The target is a DUF6265 family protein from Phenylobacterium.

Target sequence: MLIAAIAAAALCASDADVAAFEWMSGTWIAERPGGAIVRETWTASNGRAMTGVGQTVREGRPAVTEFMTITAEPAGITFTAYPEGQEKTAFVLRPGGGEGAVFENLAHDFPQRVIYRPCGADLCARIEGRVNGEPKGEDWRFRRVGPPNGALPPQN

Starting minibinder: PRTFRDLDDDDDDPDLPNDGTLVGNSPEEDIVDSAQSIMNDPIRILKKFVAKLHKAGIISDAEYKELMAFLDAIKAEFAAFYDAIRARIRAANQ

All structures and effects on binding described here were computed, not measured.

## Mutant 1: F4N

F4, in the binder's long N-terminal loop, lay against the target's E66, P83 and Q86. Swapping it for asparagine gave a gain in predicted affinity, and F4N was carried forward. N4 kept P83 and Q86, while binder R5 found a salt bridge to target E138. A small polar side chain may suit this largely polar patch better than a ring.

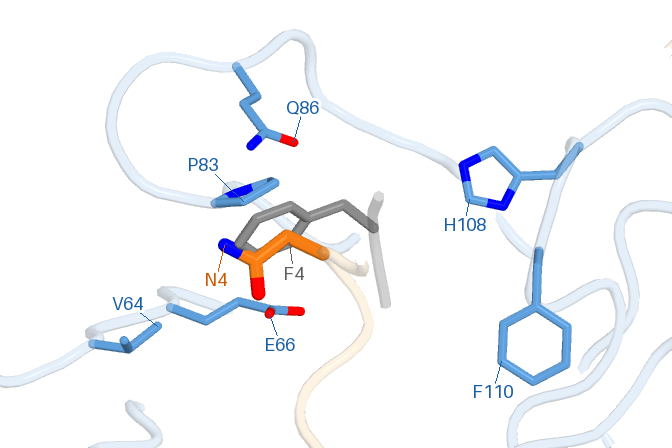
F4N near target E66, P83 and Q86, with the old side chain gray, the new one orange and target residues blue. Dashes in these pictures mark polar contacts in a single prediction; a bond that most other predictions lack is treated as absent in the text.

## Mutant 2: L7R and A79V

Binder L7, in the same loop, rested on target F110 and V131; A79, in helix 2, grazed target A107. The substitutions sharply reduced predicted affinity and were discarded. R7 found no stable partner, V79 still only grazed A107, and binder K75 lost its salt bridge to target D109. Replacing a hydrophobic contact with a charge could be costly, though neither swap was tested alone.

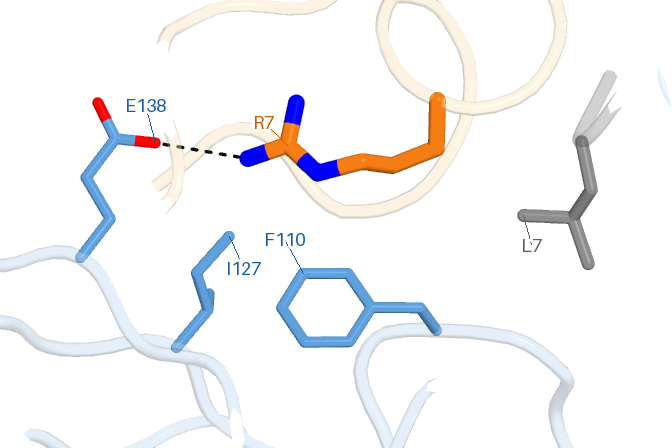
L7R near target F110, I127 and E138, with the old binder laid onto the new pose.

## Mutant 3: N4Y and D41T

Binder N4 touched target P83 and Q86, and D41, in helix 1, leaned on target N132. This mutant was predicted to be affinity-reducing. T41 added a hydrogen bond to N132, but Y4 kept only P83, and the R5 salt bridge disappeared. Restoring a ring may have undone the earlier gain, although D41T could share the blame.

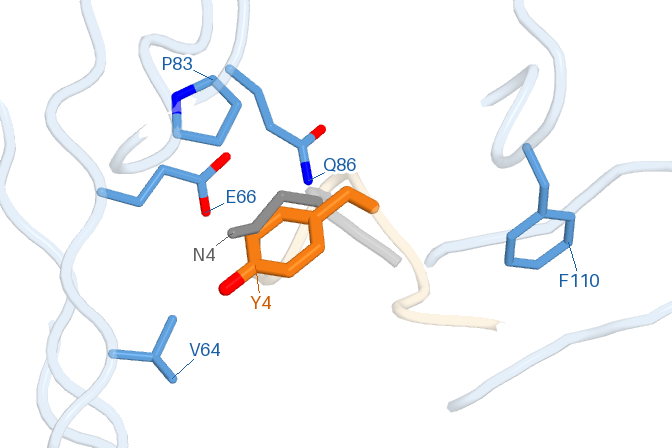
N4Y among target E66, P83 and Q86.

## Mutant 4: S34A

S34, in the binder's helix 1, sat against target R130. The alanine variant brought no predicted gain or loss and was not kept. A34 made the same contact, so the serine hydroxyl was probably dispensable.

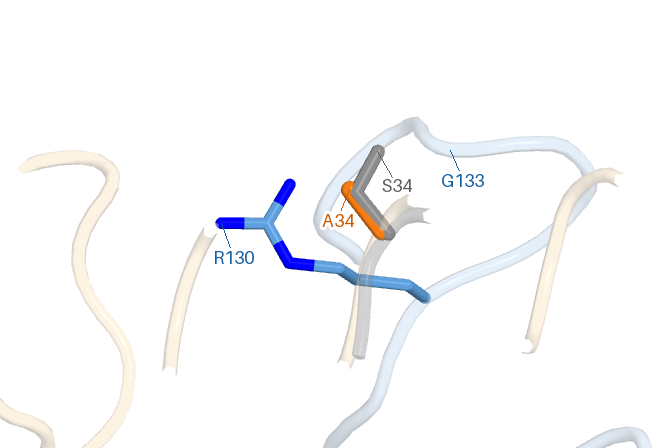
S34A beside target R130 and G133.

## Mutant 5: N40M and A79R

Binder N40, in helix 1, brushed target A107 and D109, and A79 also brushed A107. Against the best design so far, the pair showed a loss in computed affinity. R79 settled against A107, while M40 had no lasting contact. Methionine may be a poor match for this loop's polar groups, but the two effects could not be separated.

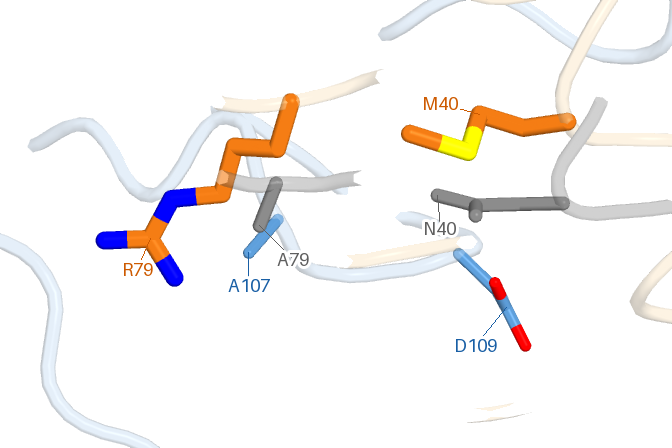
N40M and A79R near target A107 and D109.

## Mutant 6: D33S

D33, in the binder's helix 1, was only marginally in touch with target L106 and R130. The change to serine seemed to do nothing to predicted binding. S33 remained just as peripheral, suggesting that neither short side chain reached far enough to matter.

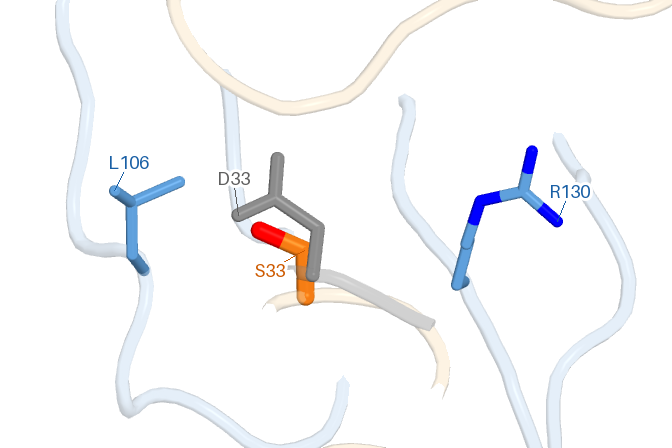
D33S near target L106 and R130.

## Mutant 7: R44L and A79M

Binder R44, in helix 1, lay against target D109, with A79 at the fringe of target A107. Predicted affinity fell. L44 still touched D109 and M79 reached both L106 and A107, but the binder lost its R5 salt bridge and L7's contact with target F110. Leucine cannot complement an aspartate's charge, which may have contributed.

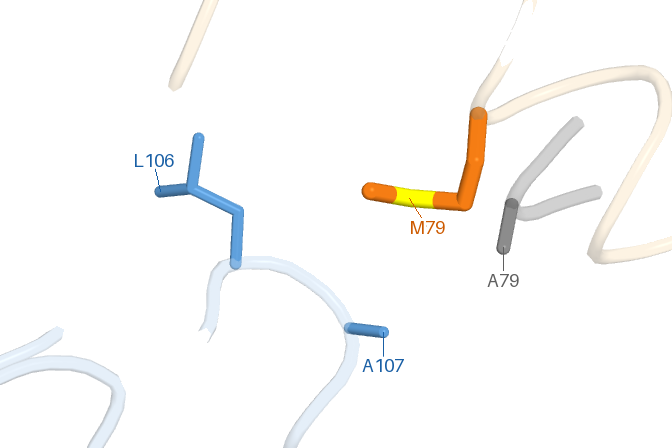
A79M beside target L106 and A107.

## Mutant 8: Q36M

Q36, in the binder's helix 1, skimmed target L106 and A107. The methionine substitution greatly weakened predicted binding. M36 did pack against L106, while binder I38 lost target N132. The helix may have shifted, but these contacts hardly explain so large a drop.

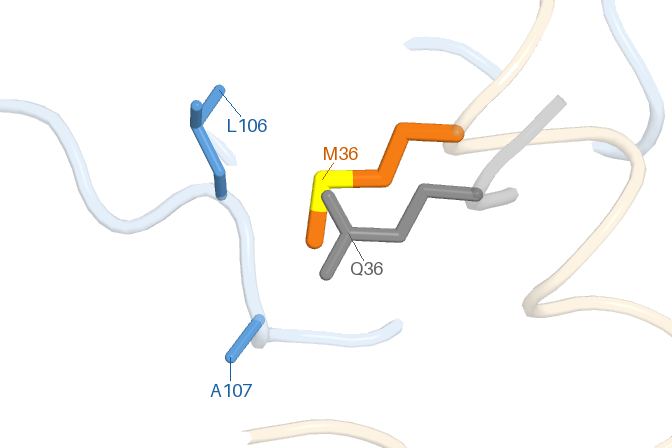
Q36M next to target L106 and A107.

## Mutant 9: N4Q and A79G

Binder N4 contacted target P83 and Q86, whereas A79 scarcely reached target A107. The prediction classed this mutant as affinity-reducing. Q4 made only glancing contacts, G79 made no steady ones, and binder R5 and L7 both let go of target F110. The longer amide may have unsettled the loop, or glycine may have loosened helix 2.

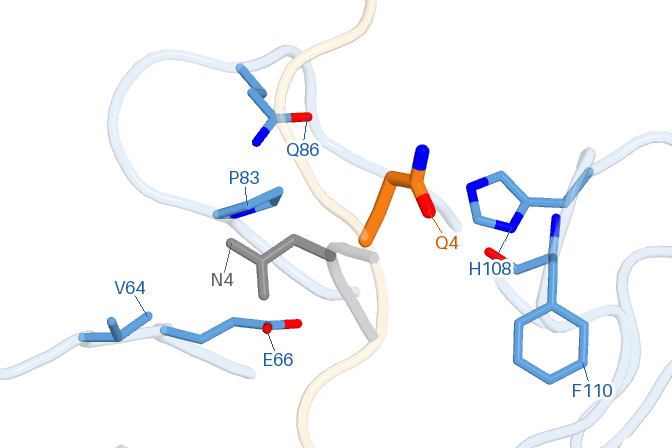
N4Q among target E66, P83, Q86, H108 and F110.

## Mutant 10: R44K

Binder R44 rested on D109 in the target's loop. The lysine variant was dropped, as it was predicted to bind far worse. K44 still touched D109, but binder I38 again lost target N132. Positive charge alone was apparently not enough; arginine's broad guanidinium group may matter, though the contacts do not show how.

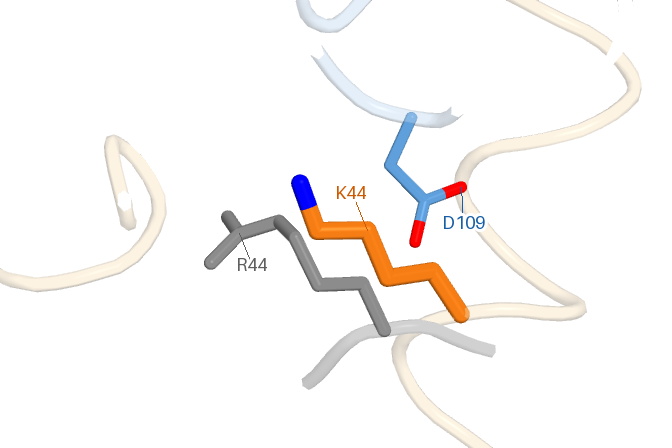
R44K beside target D109.

## Mutant 11: G20S and N25K

In the binder's loop, G20 grazed target P135 and N25 hydrogen-bonded to target R113. The pair produced no real change in computed affinity and was set aside. S20 still grazed P135. K25 formed a salt bridge with target E104 but sat close to R94 and R113, so attraction and repulsion may have cancelled.

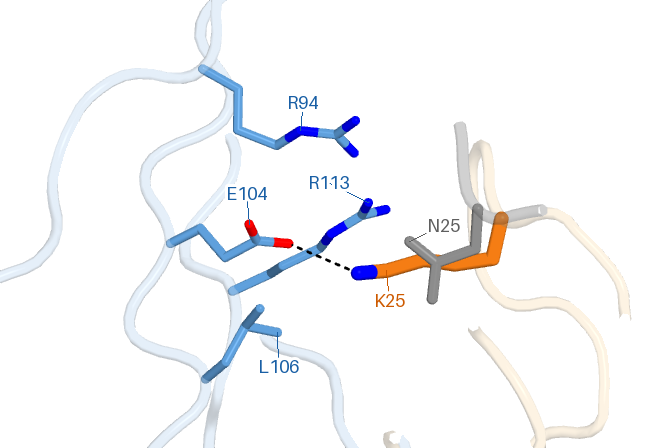
N25K among target R94, E104 and R113.

## Mutant 12: N25D and Q36W

Binder N25 had its hydrogen bond to target R113, and Q36 lightly touched target L106 and A107. Changing both seemed to hurt predicted binding. D25 traded R113 for a salt bridge with target R94, while W36 lay on A107 and hydrogen-bonded to the L106 backbone. These reasonable-looking contacts leave the loss unexplained.

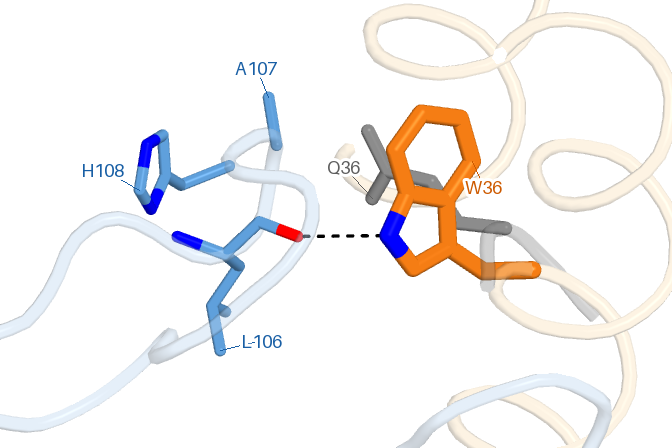
Q36W alongside target L106, A107 and H108.

## Mutant 13: G20T and D33E

Binder G20 sat at the edge of target P135, and D33 at the edge of target L106 and R130. Predicted affinity rose, and both swaps were carried forward. T20 still only brushed P135, but E33 packed against L106 and formed a salt bridge with target R113, despite the nearby E104. Glutamate's extra methylene plausibly supplied reach that aspartate and serine lacked, although a contribution from T20 cannot be excluded.

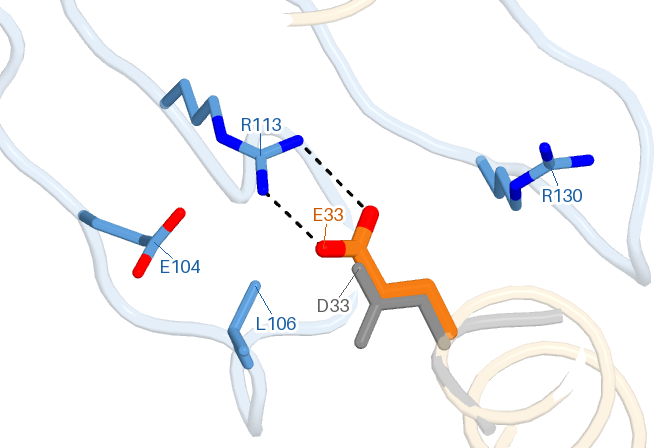
D33E among target E104, L106, R113 and R130.

## Mutant 14: Q36M and N40K

In the best design so far, binder Q36 skimmed target L106 and A107, and N40 now hydrogen-bonded to the A107 backbone. The substitutions severely reduced predicted affinity. K40 bonded to the backbone of target L106 and H108, M36 remained peripheral, and binder R44 lost target D109. Q36M had been very costly alone, making it the likelier cause.

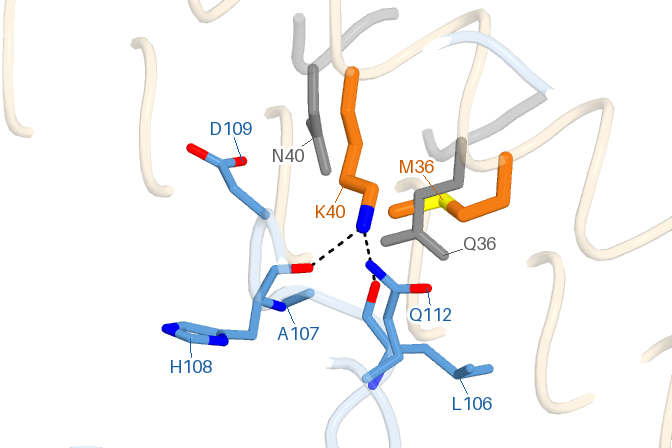
Q36M and N40K along target L106, A107, H108 and D109.

## Mutant 15: P17I and S34A

P17, in the binder's loop, lightly touched target P135, K136 and G137, while S34 lay on target R130. This mutant was predicted to be affinity-enhancing, and both swaps were kept. A34 retained R130, and I17 made a backbone-to-backbone hydrogen bond with G137. Proline has no amide hydrogen to donate, so replacing it may have let the loop pair with the target's strand. The earlier neutrality of S34A also points to position 17.

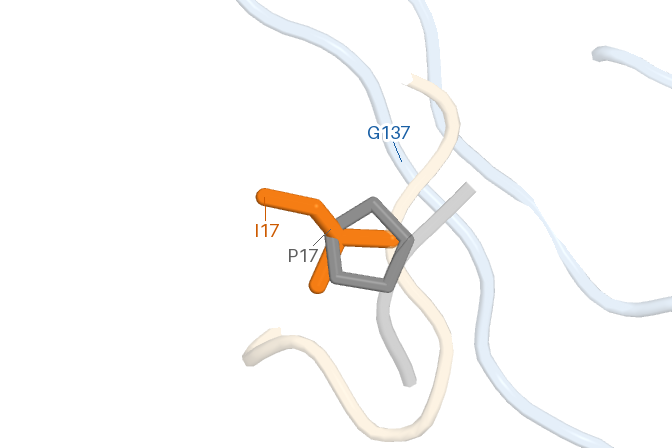
P17I beside target G137.

## Mutant 16: R5I

Binder R5 lay against target F110 and formed a salt bridge with E138. The isoleucine variant was a keeper, predicted to bind better. I5 only brushed target F110, I127 and E138, but binder D11 gained salt bridges to target R58 and R61. The benefit may have come indirectly, through a repositioned loop.

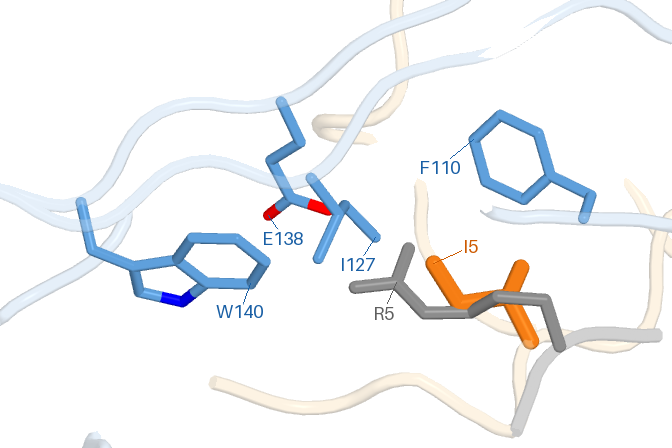
R5I near target F110, I127, E138 and W140.

## What the target wants

The best design overall carried F4N, R5I, P17I, G20T, D33E and S34A. It was predicted to bind far better than the starting design, with a confidently modelled interface.

Final sequence: PRTNIDLDDDDDDPDLINDTTLVGNSPEEDIVEAAQSIMNDPIRILKKFVAKLHKAGIISDAEYKELMAFLDAIKAEFAAFYDAIRARIRAANQ

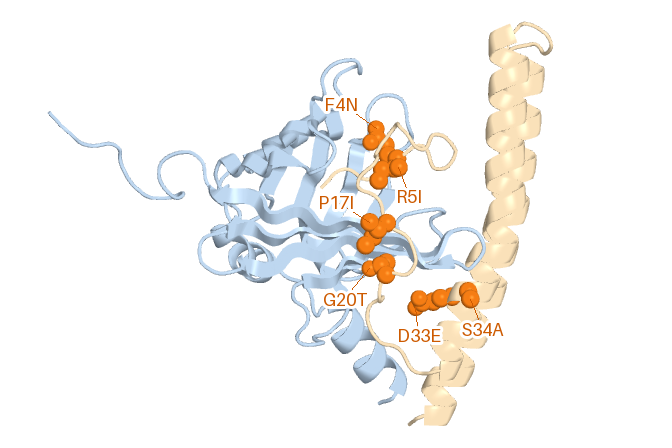
The final complex, with the target pale blue, the binder pale orange and side chains that differ from the start as orange spheres.

The predictions favor a binder whose extended loop does much of the work. Binder P1 sat against the target's hydrophobic V114, Y116, I127 and W140, and L7 and L16 covered F110. Acidic binder residues 9, 11, 12 and 15 paired with a basic patch formed by target R32, R58 and R61. These positions were mostly untested, so their roles rest on the modelled contacts. Nearby, the predictions favor asparagine at binder position 4, isoleucine at 5, and a residue at 17 whose backbone can bond to target G137.

In helix 1, they favor glutamate at 33, long enough to reach target R113, and accept either serine or alanine at 34. Q36 and R44 are best retained, since even methionine and lysine, respectively, brought large predicted losses. Arginine at 7 and swaps at 40 or 79 also look unpromising, though they appeared only in double mutants. Above all, the predictions argue against adding bulk around the target's loop from L106 to D109 merely to gain contacts: several mutants touched it more and still fared worse.